Researcher: The target is the YcgL domain-containing protein from Pseudomonas.

Target sequence: MKFKAKVYFNHQQFRALAIPEDSSLDLQPREVQQWIGPKVTEGERELDTNEQLIGFDPQRVWDDFQKKGWSGFEITSRSEGIP

Starting minibinder: SKYEPVDDLIRIMIKAKAKNVGEVRKAMNETLKELEKRFSDKDFEVIKKRAKKIAEEVEKEIREKQQ

A model of the two together, with the target as the first chain:
Amino acid sequence: MKFKAKVYFNHQQFRALAIPEDSSLDLQPREVQQWIGPKVTEGERELDTNEQLIGFDPQRVWDDFQKKGWSGFEITSRSEGIP
Amino acid sequence: SKYEPVDDLIRIMIKAKAKNVGEVRKAMNETLKELEKRFSDKDFEVIKKRAKKIAEEVEKEIREKQQ
Repeated sequence: MKFKAKVYFNHQQFRALAIPEDSSLDLQPREVQQWIGPKVTEGERELDTNEQLIGFDPQRVWDDFQKKGWSGFEITSRSEGIP
Repeated sequence: SKYEPVDDLIRIMIKAKAKNVGEVRKAMNETLKELEKRFSDKDFEVIKKRAKKIAEEVEKEIREKQQ
């Protein structure tokens, strides 16, 4: 399944935050905003839950969107996220 | 390509480090040194090849803006 997301990168801490396309960073919980930090670059990306990507886990991002409305994770060969 | 998300990261990191064309190669090398710690050797070999192409793209962008 394909879906669009806004993706914020904090390259200094190697963190990424994905949120739904129709949302914005300032609408997220304060702890999420603090976790991703103030020095971010915003991008948009189409994700596919059936696609295997390096640094991203699209199925996890989709599941996180349904459960909590955002997905935070570290950028590595294996994605580690905030529960 | 499964490496596309890393391409975005590489581009962001190079652009954050390089102010002009002459700094792009150094910025790429510094970026790769940081990424080497976060990716497997197999993935990193692919990332190095992609970073060279991205560095060329960033050089072109800088040249166009300086004109």

Modeller: All structures here are computed, and the effects on binding are estimates untested by experiment.

Researcher: With P5->M and S40->V in the binder, is binding tightened or loosened?

Modeller: Tightened, by prediction, so this becomes the current lead. In helix 1, M5 trades target L53 for V7 and F9, plausibly because its longer nonpolar side chain reaches those strand residues. Loop residue V40 keeps a backbone hydrogen bond to target S77 and adds packing against S77 and R78. Neither swap can be credited alone.

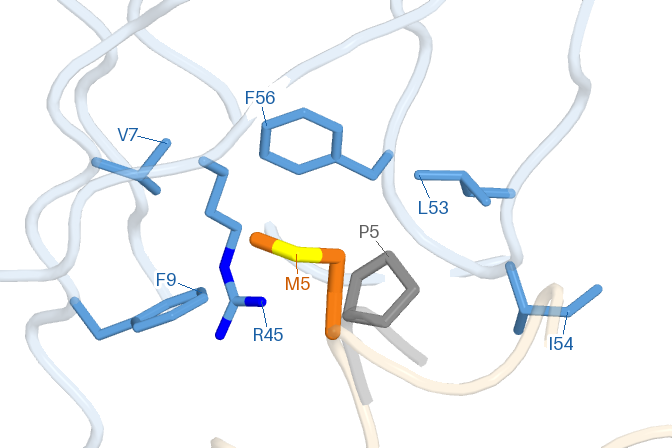
Binder P5->M is shown near target V7, F9 and F56, with the old side chain gray, the new one orange and target residues blue. Only one of the repeated predictions is pictured each time, with dashes for its possible hydrogen bonds; the text follows the consensus of the predictions, so the two can differ.

Researcher: Does a variant with S1->Y, L9->W, L35->F and R38->T retain, exceed or fall short of the current lead's binding?

Modeller: It is predicted to fall short. In helix 2, T38 lacks arginine's salt bridge to target E74 and its backbone hydrogen bonds to T76, S77 and R78. That may outweigh the new packing by binder Y1 and W9.

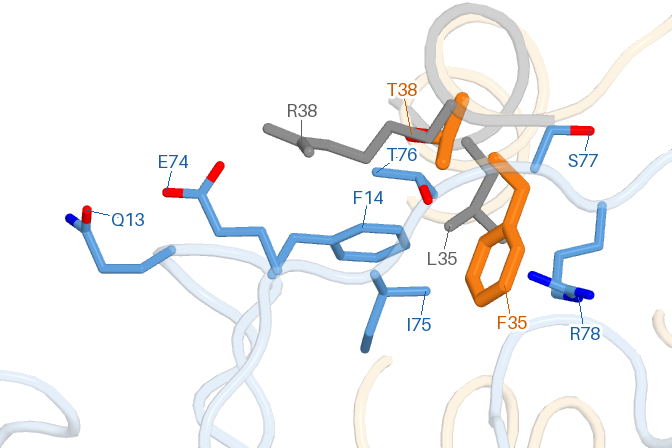
Binder R38->T and L35->F are shown near target F14, E74 and S77.

Researcher: Are E4->D and F39->Q together favourable for binding?

Modeller: No, unfavourable as modelled. Binder D4 gains a salt bridge to target R45, but loop residue Q39 gives up the ring's packing against target I54, I75, T76 and S77. A polar amide probably replaces that broad nonpolar surface poorly.

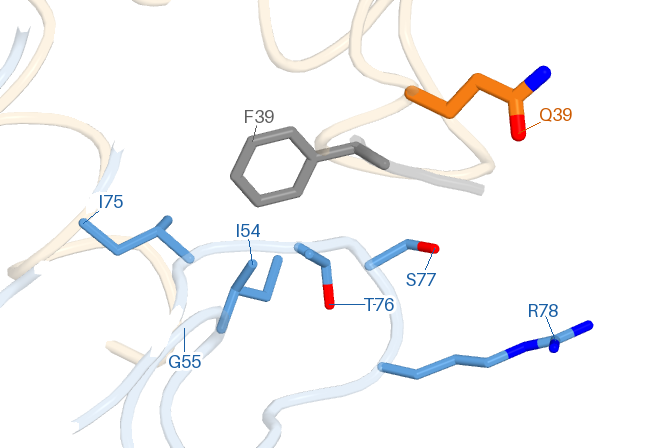
Binder F39->Q is shown near target I54, I75 and S77.

Researcher: Could E4->F, N20->E, L35->A and K37->E cost the binder some grip?

Modeller: No, the predicted grip tightens, and all four carry forward. Binder E4 only grazes target R45, whereas F4 rests against L53, a nonpolar pairing that may help. The smaller A35 still meets target F14, while binder E20 and E37 make no lasting contact. The individual contributions are unresolved.

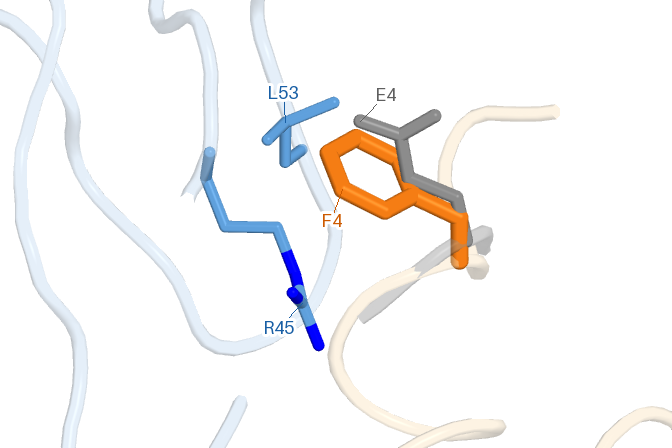
Binder E4->F is shown near target R45 and L53.

Researcher: Can E37->H be regarded as beneficial for engaging the target?

Modeller: No, it is computed to be detrimental. Neither residue at this helix 2 position steadily touches the target. Target H11 shifts from binder A16 to L9 and M13, and binder F39 loses target F14, but these changes offer no clear explanation.

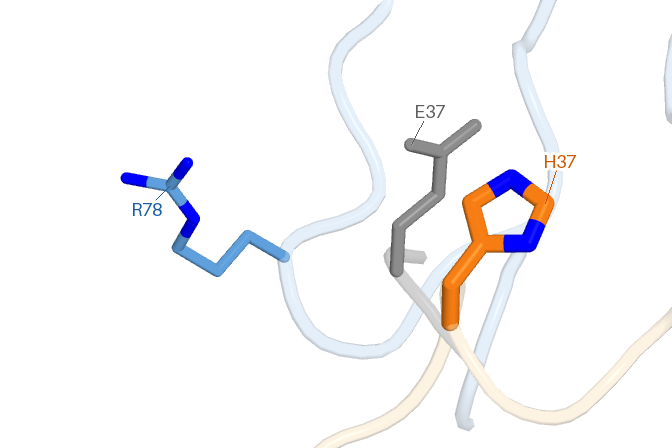
Binder E37->H is shown near target R78.

Researcher: Does E34->Y tighten or loosen binding?

Modeller: It tightens predicted binding and joins the current lead. Both side chains reach target F14 from helix 2, but an aromatic ring probably suits that neighbour better than a carboxylate. Binder M13 also picks up target H11, and binder F39 picks up target G55.

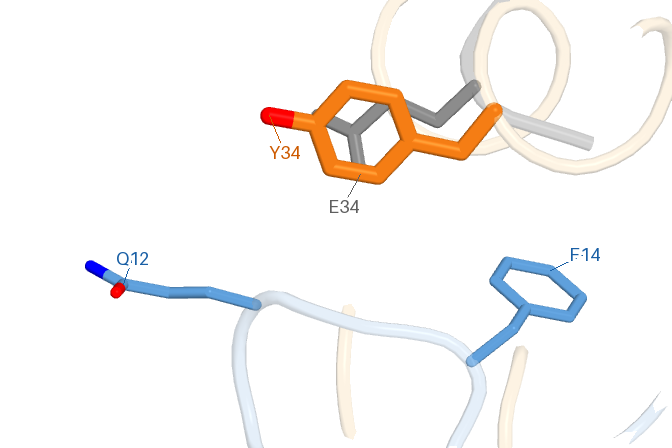
Binder E34->Y is shown near target Q12 and F14.

Researcher: With L9->F and M13->R, does binding match, exceed or fall short of the current lead's?

Modeller: It falls far short in the prediction. Binder F9 reaches further, to target R15 and A16, but R13 loses methionine's packing on target H11 and F14 while hydrogen bonding to Q12's backbone. Extra bulk, or charge beside an aromatic patch, could be responsible.

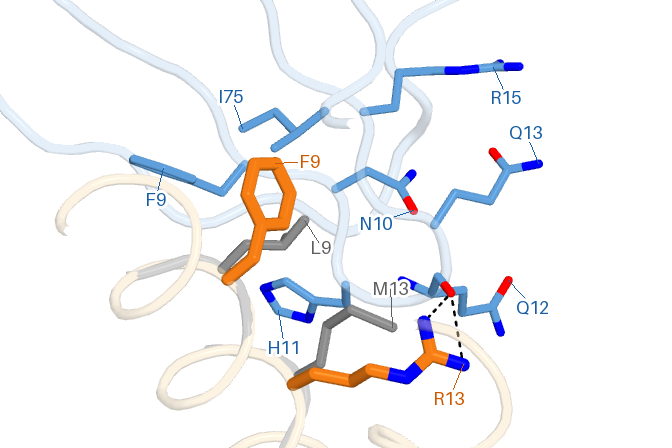
Binder L9->F and M13->R are shown near target F9, H11 and Q12.

Researcher: Is the step combining Y3->F, M5->F, V6->I and M13->I favourable?

Modeller: No, it is predicted to be strongly unfavourable. Binder F3 and I6 keep touching target I54, while I13 loses target Q12. Binder F5 leaves target V7 and F9 for R45, L47 and L53. A rigid ring may not fit where methionine does, though that swap is not isolated.

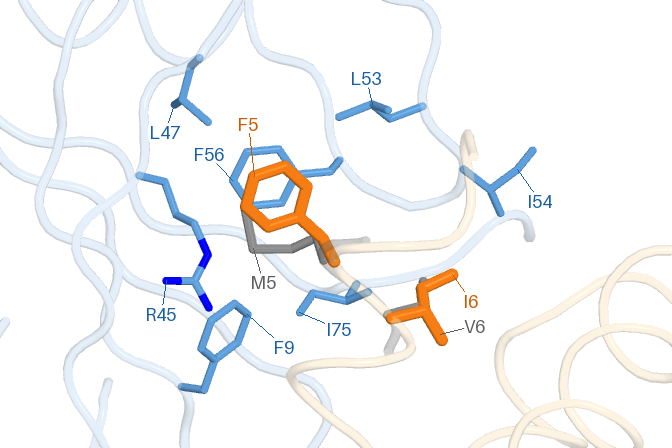
Binder M5->F and V6->I are shown near target F9, L53, I54 and F56.

Researcher: Could K17->R weaken the binder's grip?

Modeller: No, the modelled grip stays about the same, and the current lead keeps K17. Both long, positive residues hydrogen bond from helix 1 to the backbone of target H11, so they seem to do the same job.

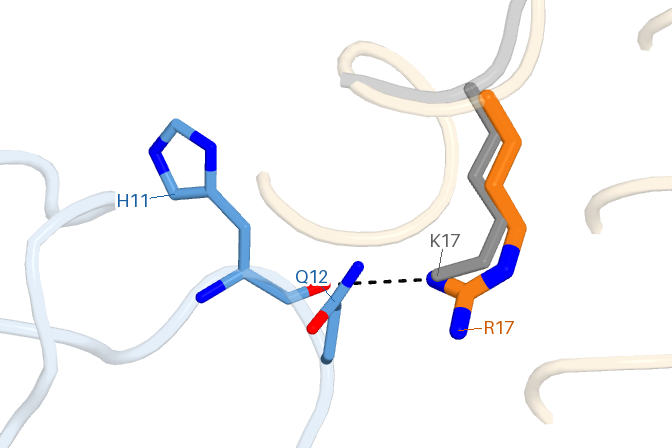
Binder K17->R is shown near target H11 and Q12.

Researcher: Does D43->N benefit engagement of the target?

Modeller: No, it is predicted to be very detrimental. In helix 3, either residue touches target I54 and hydrogen bonds to S77, but binder F39 loses its backbone bond to target R78. The charged aspartate may hold this region in place better than a neutral amide.

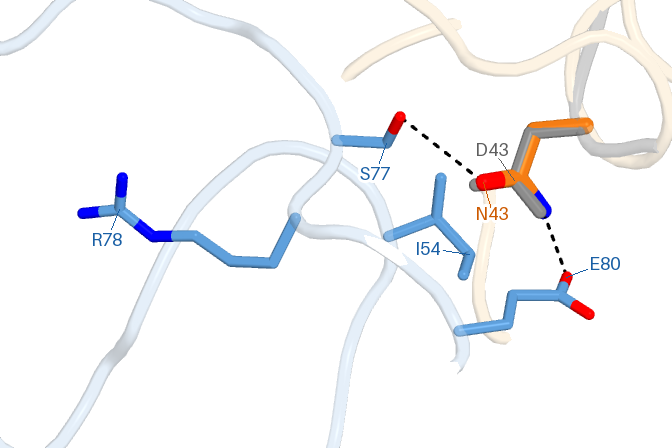
Binder D43->N is shown near target I54, S77 and R78.

Researcher: With I12->L, is binding tighter or looser?

Modeller: Much looser, according to the prediction. Both isomers contact target F9 and T41 from helix 1, yet binder E37, R38 and F39 lose their backbone bonds to target R78. Side-chain branching may affect how the binder sits, but the local contacts do not explain the drop.

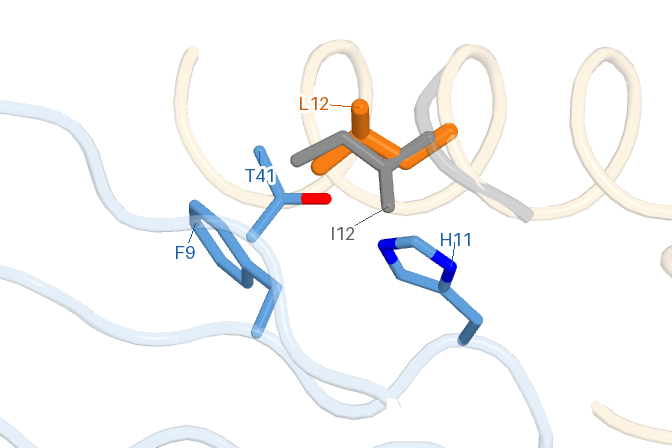
Binder I12->L is shown near target F9, H11 and T41.

Researcher: Do F4->I, M5->F, E36->R and V40->N retain, exceed or fall short of the current lead's binding?

Modeller: They fall short, as computed. Binder F4 lies against target R45, L47 and L53, whereas I4 only brushes L53. Binder F5 loses target V7, R36 makes no stable contact, and N40 keeps its bond to target S77. Lost packing may contribute, as may lost backbone bonds from binder E37 and R38 to target R78.

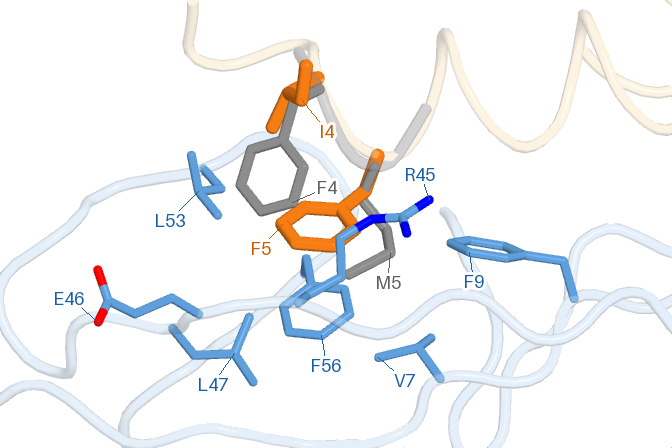
Binder M5->F and F4->I are shown near target V7, R45, L47 and L53.

Researcher: Is I12->L paired with E37->K a favourable change?

Modeller: No, the prediction is strongly unfavourable. Binder K37 keeps the backbone bond to target R78 and L12 adds target H11, while binder T31 loses target F14. Since I12->L alone also fares far worse, leucine is the likelier cause.

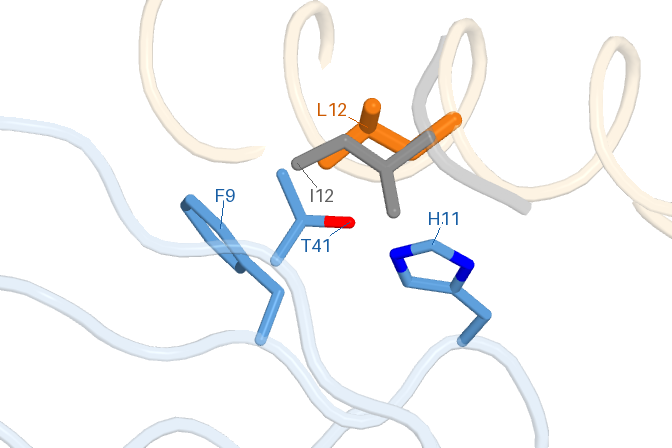
Binder I12->L is shown in this paired variant near target F9, H11 and T41.

Researcher: Could F39->E cost the binder some grip?

Modeller: Yes, the predicted grip loosens greatly. Phenylalanine nestles among target F14, I54, G55 and I75 through S77, while glutamate only skims Q52, L53 and I54. The binder shifts, and its Y34 and R38 lose target F14. As with glutamine, a polar side chain appears ill suited to this largely nonpolar site.

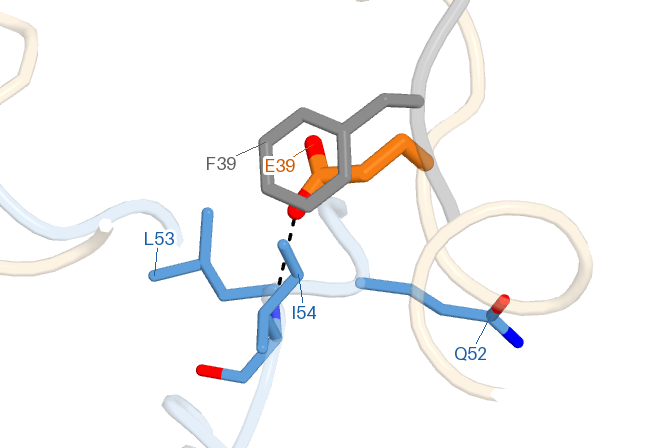
Binder F39->E is shown near target Q52, L53 and I54, with the old binder laid onto the new pose.

Researcher: Can V40->N on its own be considered beneficial?

Modeller: No, it is modelled as detrimental. The backbone bond to target S77 survives, but those from binder E37, R38 and F39 to target R78 disappear. Branched valine may better support the loop shape that aligns them.

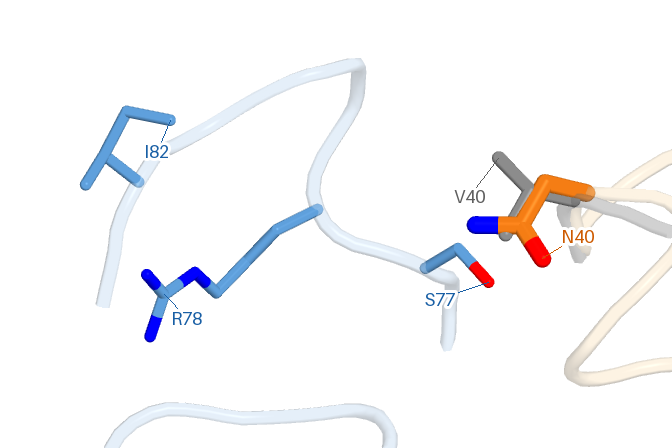
Binder V40->N is shown near target S77, R78 and I82.

Researcher: With I10->M and A35->V, is binding tightened or loosened?

Modeller: Greatly loosened, by prediction. In the current lead, binder I10 grazes target F14 and A35 sits against it. The variant cannot be placed reliably on the target, so its contacts cannot explain the result or single out either swap.

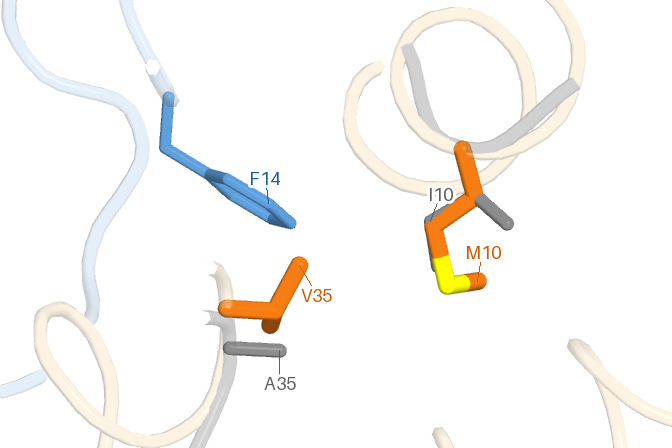
Binder A35->V and I10->M are shown near target F14, with the variant laid onto the earlier design's pose.

Researcher: Which design comes out best overall?

Modeller: The one carrying P5->M, S40->V, E4->F, N20->E, L35->A, K37->E and E34->Y. It is predicted to bind far better than the start, with a confidently modelled interface.

Final sequence: SKYFMVDDLIRIMIKAKAKEVGEVRKAMNETLKYAEERFVDKDFEVIKKRAKKIAEEVEKEIREKQQ

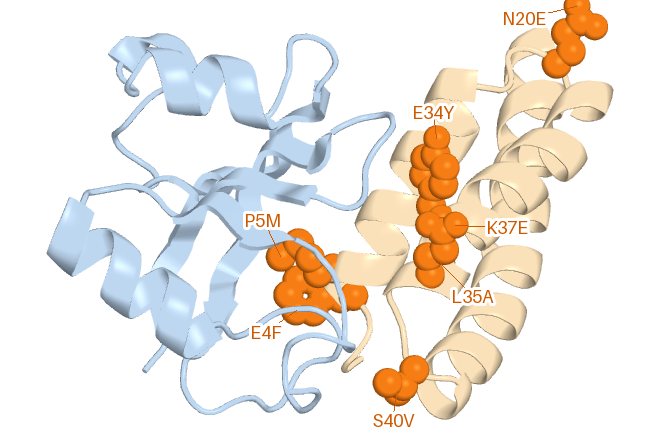
The whole final complex is shown with the target pale blue, the binder pale orange and side chains that differ from the start as orange spheres.

Researcher: What does this target want from a binder?

Modeller: The predictions favour a closely fitted nonpolar face on helix 1: binder F4 against target L47 and L53, flexible M5 against target V7, F9 and F56, and I12 against target F9 and T41. Binder L9, M13, Y34 and A35 gather around target F14, with aromatic Y34 the only gain isolated by a single swap.

They also favour an aromatic anchor at binder F39, between target F14, I54 and I75, and backbone hydrogen bonds to target T76 through R78, apparently supported by branched V40 and acidic D43 in the binder. Binder position 17 accepts lysine or arginine.

In the binder, the predictions argue against polar residues at 39, leucine at 12, histidine at 37, and asparagine at 40 or 43. Aromatic rings at 5 or 9 also look unpromising, though they appear only alongside other swaps.